Scientist: How does an antibody grip a site where greasy helical side chains lie beside amides and charges of both signs? The target is a DUF2007 domain-containing protein from Spirosomataceae, and the binder is an Fv.

Target: MILSTESDNWQIVYKTENAMQAELLKNDLENNEIKCFIVNKKDTMYPIFGANILYTQTSDVNVAKVIIEVFLNKNESEIE

Starting design: VH: QVQLQQSDAELVKPGASVKISCKASGYIFTTVLQHWVKQKPEQGLEWIGYILPDNALIKYNEKFKGKATLTADKSSSTAYMQLNSLTSEDSAVYFCKMAFRTYWGQGTTLTVSS VL: DIVMTQSQKFMSTSLGNRVSVTCKASQNINDNLAWFQQKPGQSPKTLIYSADERDSGVPDRFTGSGSGTDFTLTINNVQSEDLAEYFCQQSYSEPRTFGGGTKLEIK

The two are predicted to dock like this:
């Protein structure tokens, strides 16, 4: 992966084995004007347990982590 | 249908405070940053800050710290901006803006006159 | 703060023409740029986000291009309803900053 001359501006905000969750979180972050990308790192011994790692720009890390936390808590509140 | 409905225009005296509201409908309020923007006639736009409800995260442009106070109430889907110690420099149209789907409220005109 | 410059304050054109509105950032902002349209007496409306992505419902005669520091909004086949002021905004770094605007007039 080739990053710009400011490549140190990208940081990990979340990691999950659930690819659908990663895509939903990416969509939610982008809807909040937070640039985000996913890197898939396959486990060479157990490929089906590969990780989906979300990155945002350094300036967005704090806000992104809060949005992710709210997203995850919303999923738990669907119980009636 | 996403809508941002702002409170009515205000005419106030210098030194007073005002609280502008922005009621959101048609989306999930708690996962979306609510931005506030100031526009003076024939001048550019200025970003004031944003908030994630219920006050989960608040960020201000340094220029507006102490002038503006942002709050948001998840139960009413309403974001608020309070402006303190008003002067004629605060006379402007104030917009709320939702980052999600990039919608803008209709604007609230604030006139501060002696 | 990142300064966003729209060097043309006014532009005049005729119906059906193509016009280009430019925006320059004082430093690299990658593709973190949006274009807004504001018609007289109205709130701004988002046209383009991420430099070249049209917002929902925006006609395809509006196109955004550029990355880094130099950005362009191109309006093809200008219509009478395109009479407006156009602003760019960067979202790369806080505080988020706007260009000074370009007013499009139609002869």
């Amino acid at each position: 992966m080739i990053l710009s001359t400011e490549s140190d501006n990208w940081q990990i905000v979340y990691k999950t084995e659930n690819a659908m969750q990663a895509e939903l979180l990416k969509n939610d972050l982008e809807n909040n004007e937070i640039k985000c990308f996913i890197v898939n790192k396959k486990d060479t011994m157990y490929p089906i347990f590969g990780a989906n790692i979300l990155y945002t720009q350094t300036s967005d890390v704090n806000v992104a982590k809060v949005i992710i936390e709210v997203f995850l808590n919303k999923n738990e509140s669907e119980i009636e | 249908q996403v809508q941002l409905q702002q409170s009515d225009a205000e005419l106030v005296k210098p030194g007073a405070s005002v609280k502008i509201s922005c009621k959101a409908s048609g989306y999930i309020f708690t996962t979306v940053l609510q931005h506030w923007v100031k526009q003076k006639p024939e001048q550019g736009l200025e970003w004031i800050g944003y908030i994630l409800p219920d006050n989960a995260l608040i960020k201000y442009n340094e220029k507006f710290k102490g002038k503006a106070t942002l709050t948001a109430d998840k139960s009413s889907s309403t974001a608020y901006m309070q402006l303190n110690s008003l002067t004629s420099e605060d006379s402007a149209v104030y917009f709320c803006k939702m980052a999600f789907r990039t919608y803008w409220g209709q604007g609230t005109t604030l006139t501060v006159s002696s | 703060d990142i300064v966003m410059t729209q060097s043309q304050k006014f532009m005049s054109t005729s119906l059906g023409n193509r016009v280009s509105v430019t925006c320059k950032a004082s430093q690299n902002i990658n593709d973190n740029l949006a274009w807004f349209q504001q018609k007289p007496g109205q709130s701004p409306k988002t046209l383009i986000y991420s430099a070249d992505e049209r917002d929902s419902g925006v006609p395809d005669r509006f196109t955004g291009s550029g990355s880094g520091t130099d950005f362009t909004l191109t309006i093809n086949n200008v219509q009478s309803e395109d009479l407006a002021e156009y602003f760019c905004q960067q979202s790369y770094s806080e505080p988020r900053t706007f260009g000074g605007g370009t007013k499009l007039e139609i002869k």

Colleague: Every structure and outcome here is a computed prediction, untested by experiment. Numbering runs sequentially along each chain, and residues without a VH or VL label are the target's.

At the start, VH Leu33, Tyr50, Leu52 and Leu57 cover the target's helical Val63, Val66, Ile67 and Val70. The VH backbone hydrogen-bonds to target Asn31 and Asn32, while salt bridges join VL Arg96 to Glu33 and VL Asp31 to Lys35.

Scientist: Quick sanity check on VH His35Tyr, VH Leu57Asp and VL Asp31Arg: gain, loss, or wash?

Colleague: A predicted loss. No reliable pose emerges, so I can only infer from the old contacts. Aspartate at VH 57 would put a charge against Val63 and Val66, and arginine at VL 31 would repel its former partner, Lys35.

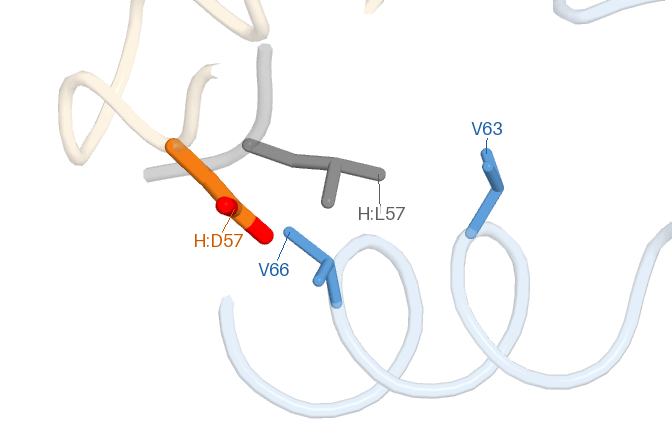
VH Leu57Asp beside target Val63 and Val66, with the old side chain gray, the new one orange and target residues blue. Dashes in these pictures mark polar contacts in a single prediction; the text counts only contacts that most of the models share.

Scientist: Assess whether VH Val32Thr, VH Phe100Ile and VL Asn30Asp damage binding.

Colleague: They do; predicted binding suffers, and the pose is uncertain. VH Phe100, in CDR-H3, lies against target Asn31 and shares a backbone hydrogen bond with it. The other two positions only graze the target, but that does not single out a cause.

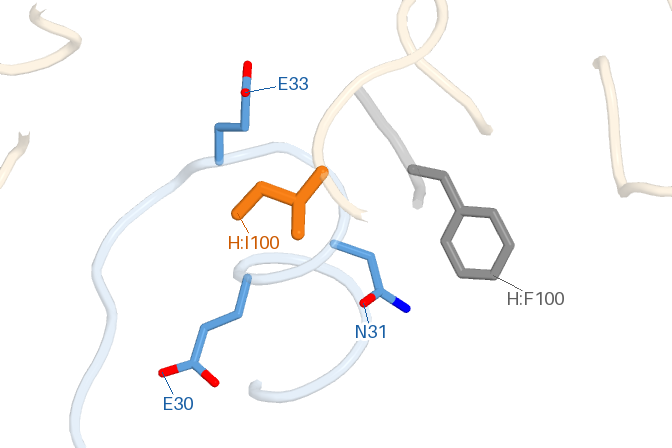
VH Phe100Ile, overlaid on the earlier design's pose, near target Glu30, Asn31 and Glu33.

Scientist: Is binding diminished with VH Ile28Leu, VL Asn30Asp and VL Tyr92Val?

Colleague: No, it is predicted to be about the same, and the working design stays. VL 92 loses its backbone hydrogen bond to Ser59, while VL Asn32 gains a hydrogen bond to Lys35, perhaps compensating. VH Leu28 just brushes Lys74, and VL Asp30 finds no lasting partner.

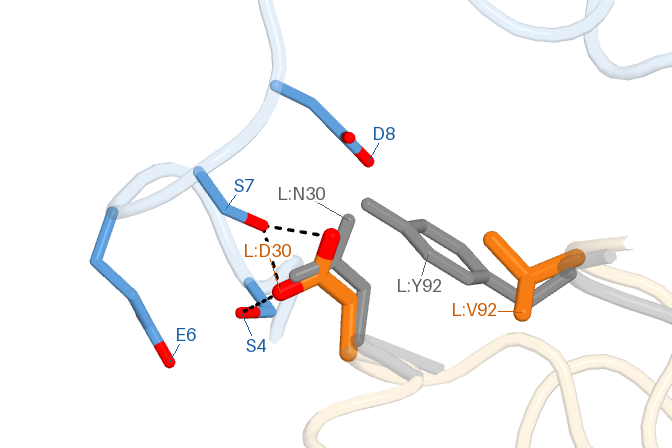
VL Asn30Asp and Tyr92Val near target Ser4, Glu6, Ser7 and Asp8, with the old binder overlaid on the new pose.

Scientist: VH Val32Ile, VH Tyr50Asp and VL Tyr92Arg: gain, loss, or wash?

Colleague: A large predicted loss, with no dependable placement. VH Tyr50 in CDR-H2 rests on Val63, and a short carboxylate that prefers water is probably a poor substitute. Either accompanying mutation could also contribute.

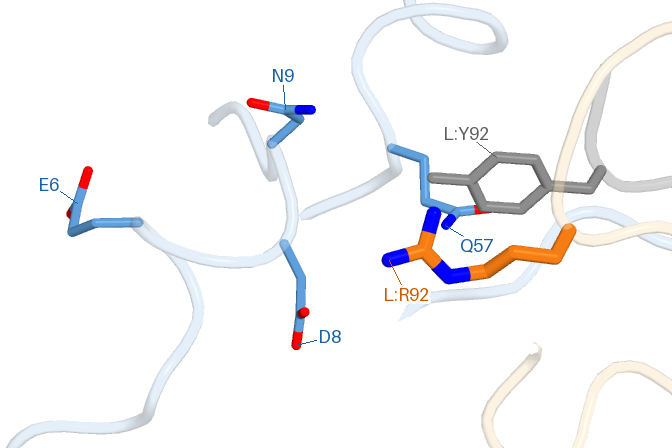
VL Tyr92Arg near target Glu6, Asp8, Asn9 and Gln57.

Scientist: Do VH Val32His, Leu52Ile and Phe100Ser damage binding?

Colleague: They do; modelled binding suffers, and the new contacts are unresolved. Serine probably gives up packing on target Asn31. Isoleucine branches nearer the backbone than leucine, which may alter how VH 52 fits Ile67 and Val70.

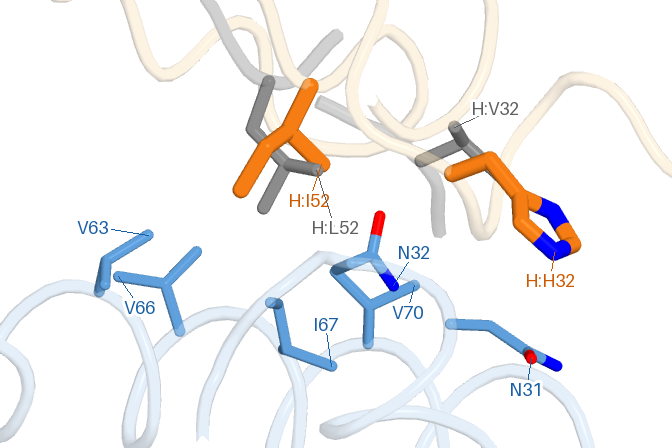
VH Leu52Ile and Val32His with target Asn31, Asn32, Ile67 and Val70.

Scientist: Is binding diminished with VH Ile28Asn, Tyr50Gln and Phe100Gln?

Colleague: Yes, diminished in the prediction, which settles on no clear pose. The rings lying on target Val63 and Asn31 both become flexible amides, plausibly costing packing surface. VH Ile28 has no regular contact to lose.

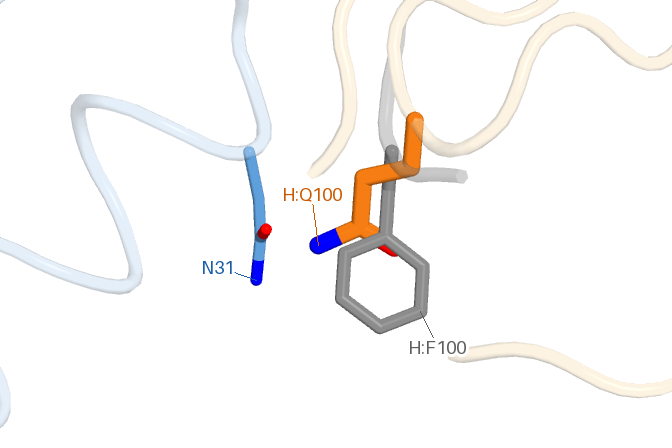
VH Phe100Gln beside target Asn31.

Scientist: Quick check on VH Leu33Phe, VH Phe100Trp and VL Arg96Ser: gain, loss, or wash?

Colleague: A heavy computed loss, without a trustworthy pose. Serine cannot keep the CDR-L3 salt bridge to Glu33, and phenylalanine may crowd the spot where VH Leu33 meets target Asn32 and Ile67.

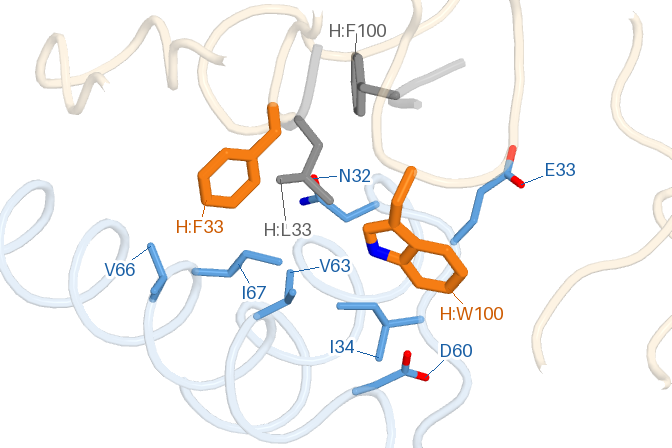
VH Leu33Phe and Phe100Trp with target Asn32, Glu33, Val63 and Ile67.

Scientist: Assess whether VH Thr30Arg, VH Val32Phe and VL Asn32Asp damage binding.

Colleague: They don't; predicted binding is stable. VH Arg30 hydrogen-bonds to Ser77, VH Phe32 leans on target Asn31, and VL Asp32 turns packing against Lys35 into a salt bridge. These contacts do not explain the lack of progress, and the mutations are not kept.

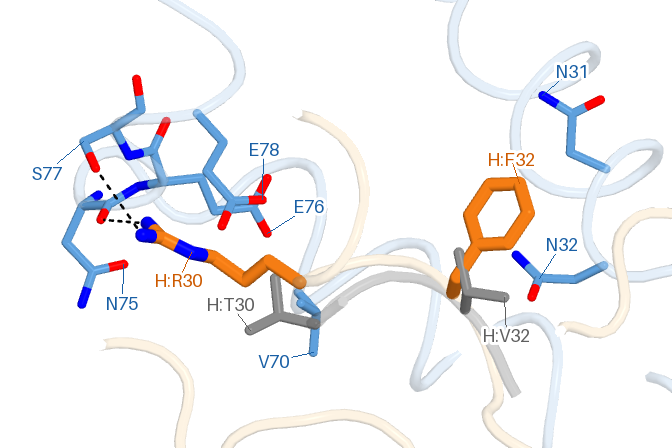
VH Thr30Arg and Val32Phe with target Asn31, Asn32, Val70 and Ser77.

Scientist: Is binding diminished with VH Thr31Ile, VH Phe100Val and VL Arg96Ser?

Colleague: Yes, greatly, as modelled, and the complex is poorly defined. Again the arginine that pairs with Glu33 is gone, a likely cost. Bulkier isoleucine might also disturb VH 31, which touches Val70 and bonds through its backbone to target Asn32.

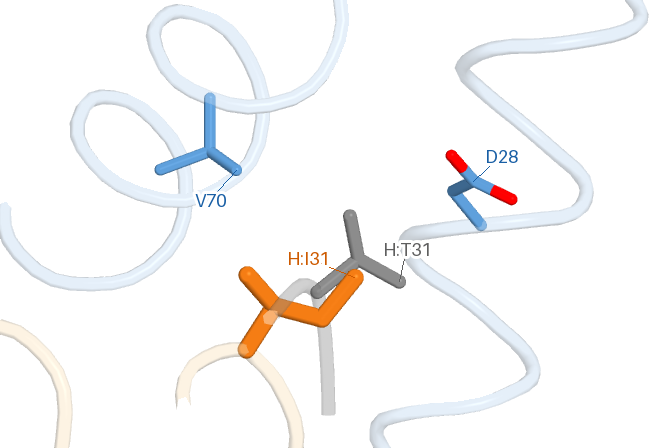
VH Thr31Ile with target Asp28 and Val70.

Scientist: VH Asn55Ala, VH Leu57Tyr and VL Tyr92Trp: gain, loss, or wash?

Colleague: A predicted gain, and this becomes the working design. VH Tyr57 still covers Val63 and Val66, VH Ala55 grazes Val66 and Val70, and neighbouring VH Asp54 now rests on Val70. VL Trp92 keeps the backbone bond to Ser59 and adds packing against Gln57. Broader rings may cover the surface better, though no mutation is isolated.

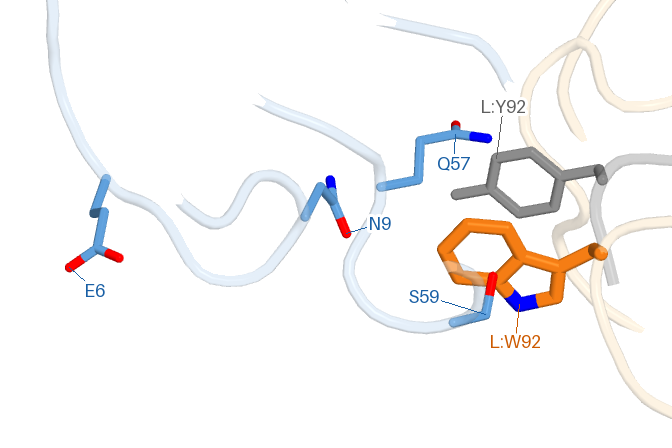
VL Tyr92Trp with target Glu6, Asn9, Gln57 and Ser59.

Scientist: Do VH Leu33Val, VH Asp54Trp and VL Arg96Leu damage that design's binding?

Colleague: They do; predicted binding suffers badly, leaving no credible pose. Leucine cannot pair with Glu33's charge, valine may fall short of target Asn32 and Val63, and tryptophan may be too large beside Val70.

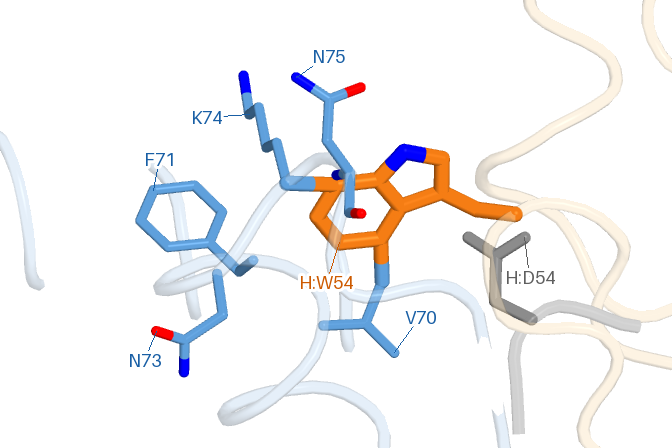
VH Asp54Trp near target Val70, Phe71 and Lys74.

Scientist: Is binding diminished with VH Phe29Ser, Val32Thr and Phe100Ile?

Colleague: No; it is predicted to be enhanced, and all three carry forward. VH Ile100 keeps the backbone bond to target Asn31 and now lies against Glu33. VH Ser29 and Thr32 make only glancing contact, but VH Thr31 gains a hydrogen bond to Asp28 and packing on Phe71, suggesting that CDR-H1 resettles. Two of these mutations also appear in the second round's loss, so their context seems to matter.

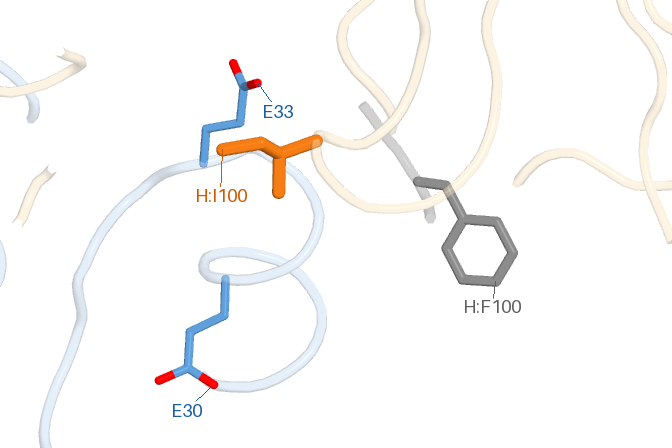
VH Phe100Ile near target Glu30 and Glu33, with the old binder overlaid on the new pose.

Scientist: Quick check on VH Leu33Phe, VH Ala55Gly and VL Asn32Glu: gain, loss, or wash?

Colleague: A large modelled loss, with the binder's position unclear. VH Leu33 nestles among target Asn32, Val63 and Ile67, where a rigid ring may not fit. Glycine could loosen CDR-H2, and the hydrogen bond from VL Asn32 to Gln57 is also at risk.

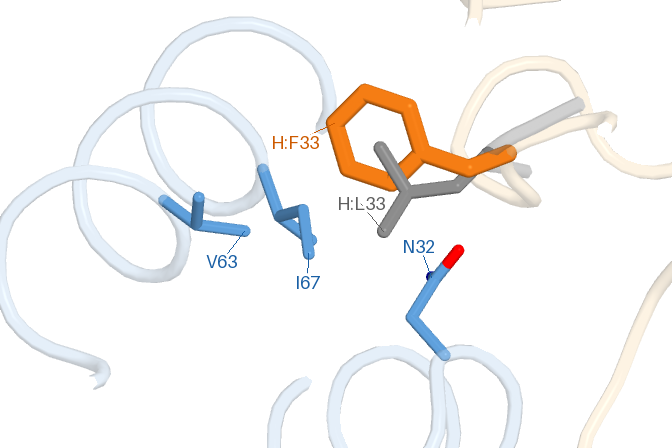
VH Leu33Phe among target Asn32, Val63 and Ile67.

Scientist: Assess whether VH Asp54Ala, VH Ile100Arg and VL Asn32Ser damage binding.

Colleague: They don't; predicted binding improves, and the working design takes all three. VH Arg100 keeps the backbone bond to target Asn31, adds another hydrogen bond to it, and lies along both it and Glu33. VH Ala54 meets Val70 without a charge, and VH Tyr57 reaches Asn62.

Together these apparently outweigh the costs. VL 32 loses its bond to Gln57, VL Trp92 its bond to Ser59, and VH Leu33 its contact with Ile67, while VL Glu94 approaches the like-charged Asp60.

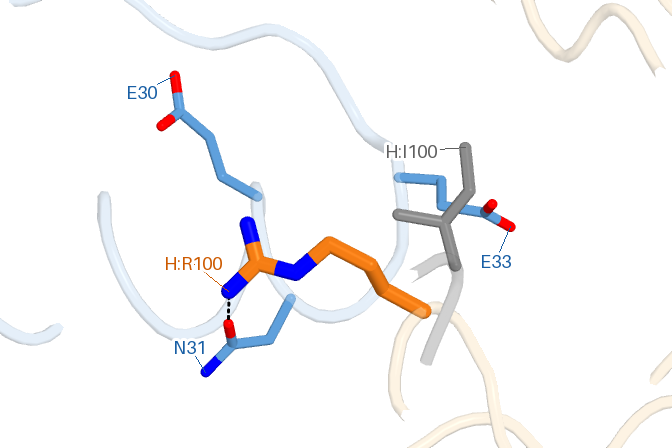
VH Ile100Arg with target Glu30, Asn31 and Glu33.

Scientist: Is binding diminished with VH Tyr50Asp, VH Arg100Lys and VL Ser50Leu?

Colleague: Yes, sharply, in the prediction. VH Asp50 loses hold of Val63, and VL Leu50 cannot keep serine's hydrogen bond to Lys35. VH Lys100 retains the charge and backbone bond but loses the extra bond to target Asn31 and the packing on Glu33. Any of these could matter.

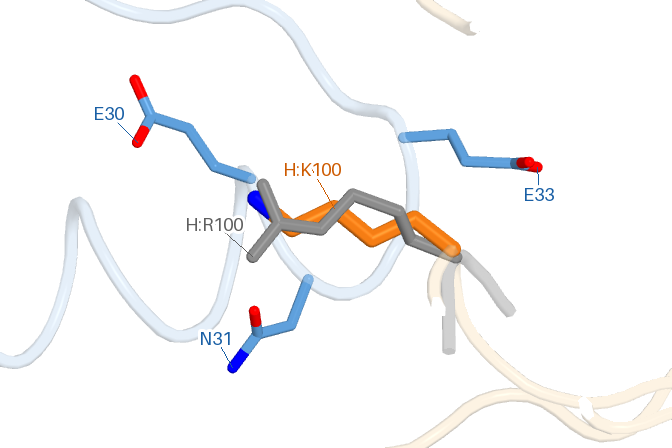
VH Arg100Lys with target Glu30, Asn31 and Glu33.

Scientist: VH Leu33Ala, VH Arg100Phe and VL Asp31Glu: gain, loss, or wash?

Colleague: A large predicted loss, with no firm pose to inspect. Alanine probably leaves a gap by target Asn32 and Val63, and phenylalanine lacks arginine's side-chain hydrogen-bond donors. Glutamate keeps the charge facing Lys35 but changes its reach.

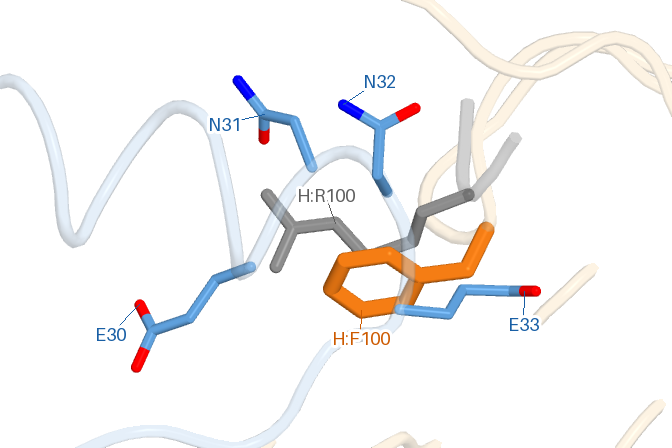
VH Arg100Phe with target Glu30, Asn31, Asn32 and Glu33.

Scientist: Do VH Ala99Thr, VL Asn30Asp and VL Ser91Thr damage binding?

Colleague: They don't; computed binding holds steady, and the working design is unchanged. VL Asp30 gains a salt bridge to Lys35 as VL Ser50 loses its bond to that lysine, possibly an even trade. VL Thr91 still rests on Glu33, VH Thr99 skims target Asn31, and VH Leu33 regains Ile67.

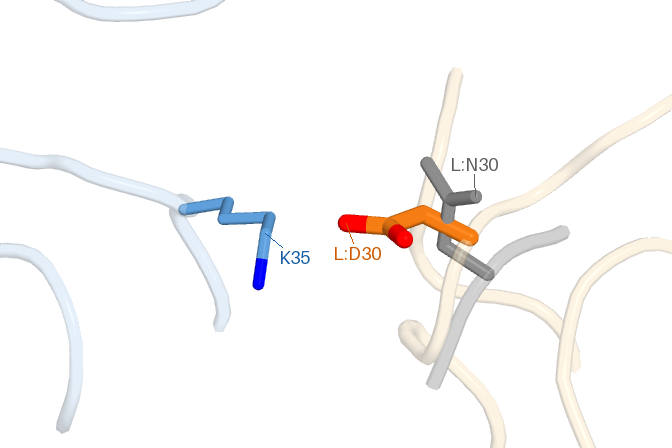
VL Asn30Asp beside target Lys35.

Scientist: Which design comes out best overall?

Colleague: The one from round fourteen, carrying VH Phe29Ser, Val32Thr, Asp54Ala, Asn55Ala, Leu57Tyr and Phe100Arg, with VL Asn32Ser and Tyr92Trp. It is predicted to be far better than the start, although confidence in its interface is moderate.

Final design: VH: QVQLQQSDAELVKPGASVKISCKASGYISTTTLQHWVKQKPEQGLEWIGYILPAAAYIKYNEKFKGKATLTADKSSSTAYMQLNSLTSEDSAVYFCKMARRTYWGQGTTLTVSS VL: DIVMTQSQKFMSTSLGNRVSVTCKASQNINDSLAWFQQKPGQSPKTLIYSADERDSGVPDRFTGSGSGTDFTLTINNVQSEDLAEYFCQQSWSEPRTFGGGTKLEIK

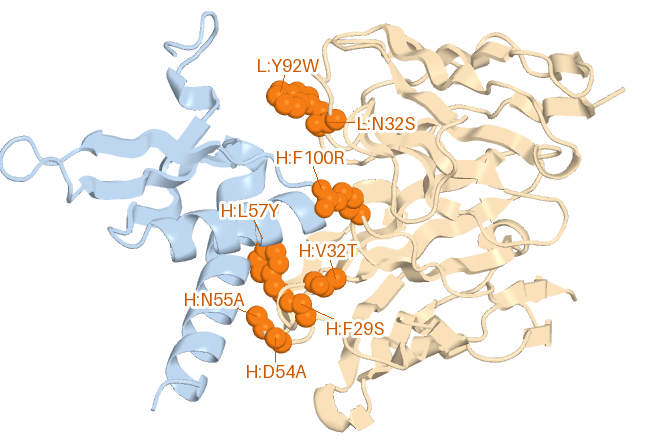
The whole final complex, with the target pale blue, the binder pale orange and side chains that differ from the start as orange spheres.

Scientist: So what does this target want from a binder?

Colleague: Since the mutations come in groups, individual preferences are inferences. Over the helix from Val63 to Phe71, the predictions favor uncharged packing: leucines at VH 33 and 52, tyrosines at VH 50 and 57, and alanine at VH 54. VH Thr31 joins that packing and hydrogen-bonds to Asp28, while the backbone at VH 31 and 33 holds target Asn32.

On the polar side, they favor a long hydrogen-bond donor, VH Arg100, at target Asn31, and positive VL Arg96 opposite Glu33. VL Asp31 and VL Ser50 offer Lys35 a carboxylate and a hydroxyl, and the broad ring of VL Trp92 covers Trp10 and Gln57.

They disfavor resizing VH Leu33, removing the charge of VL Arg96, or trading VH Tyr50 for a smaller polar residue; every round that does so fares worse. Extra acids near Lys35 come with no clear predicted benefit, perhaps because that charge already has partners.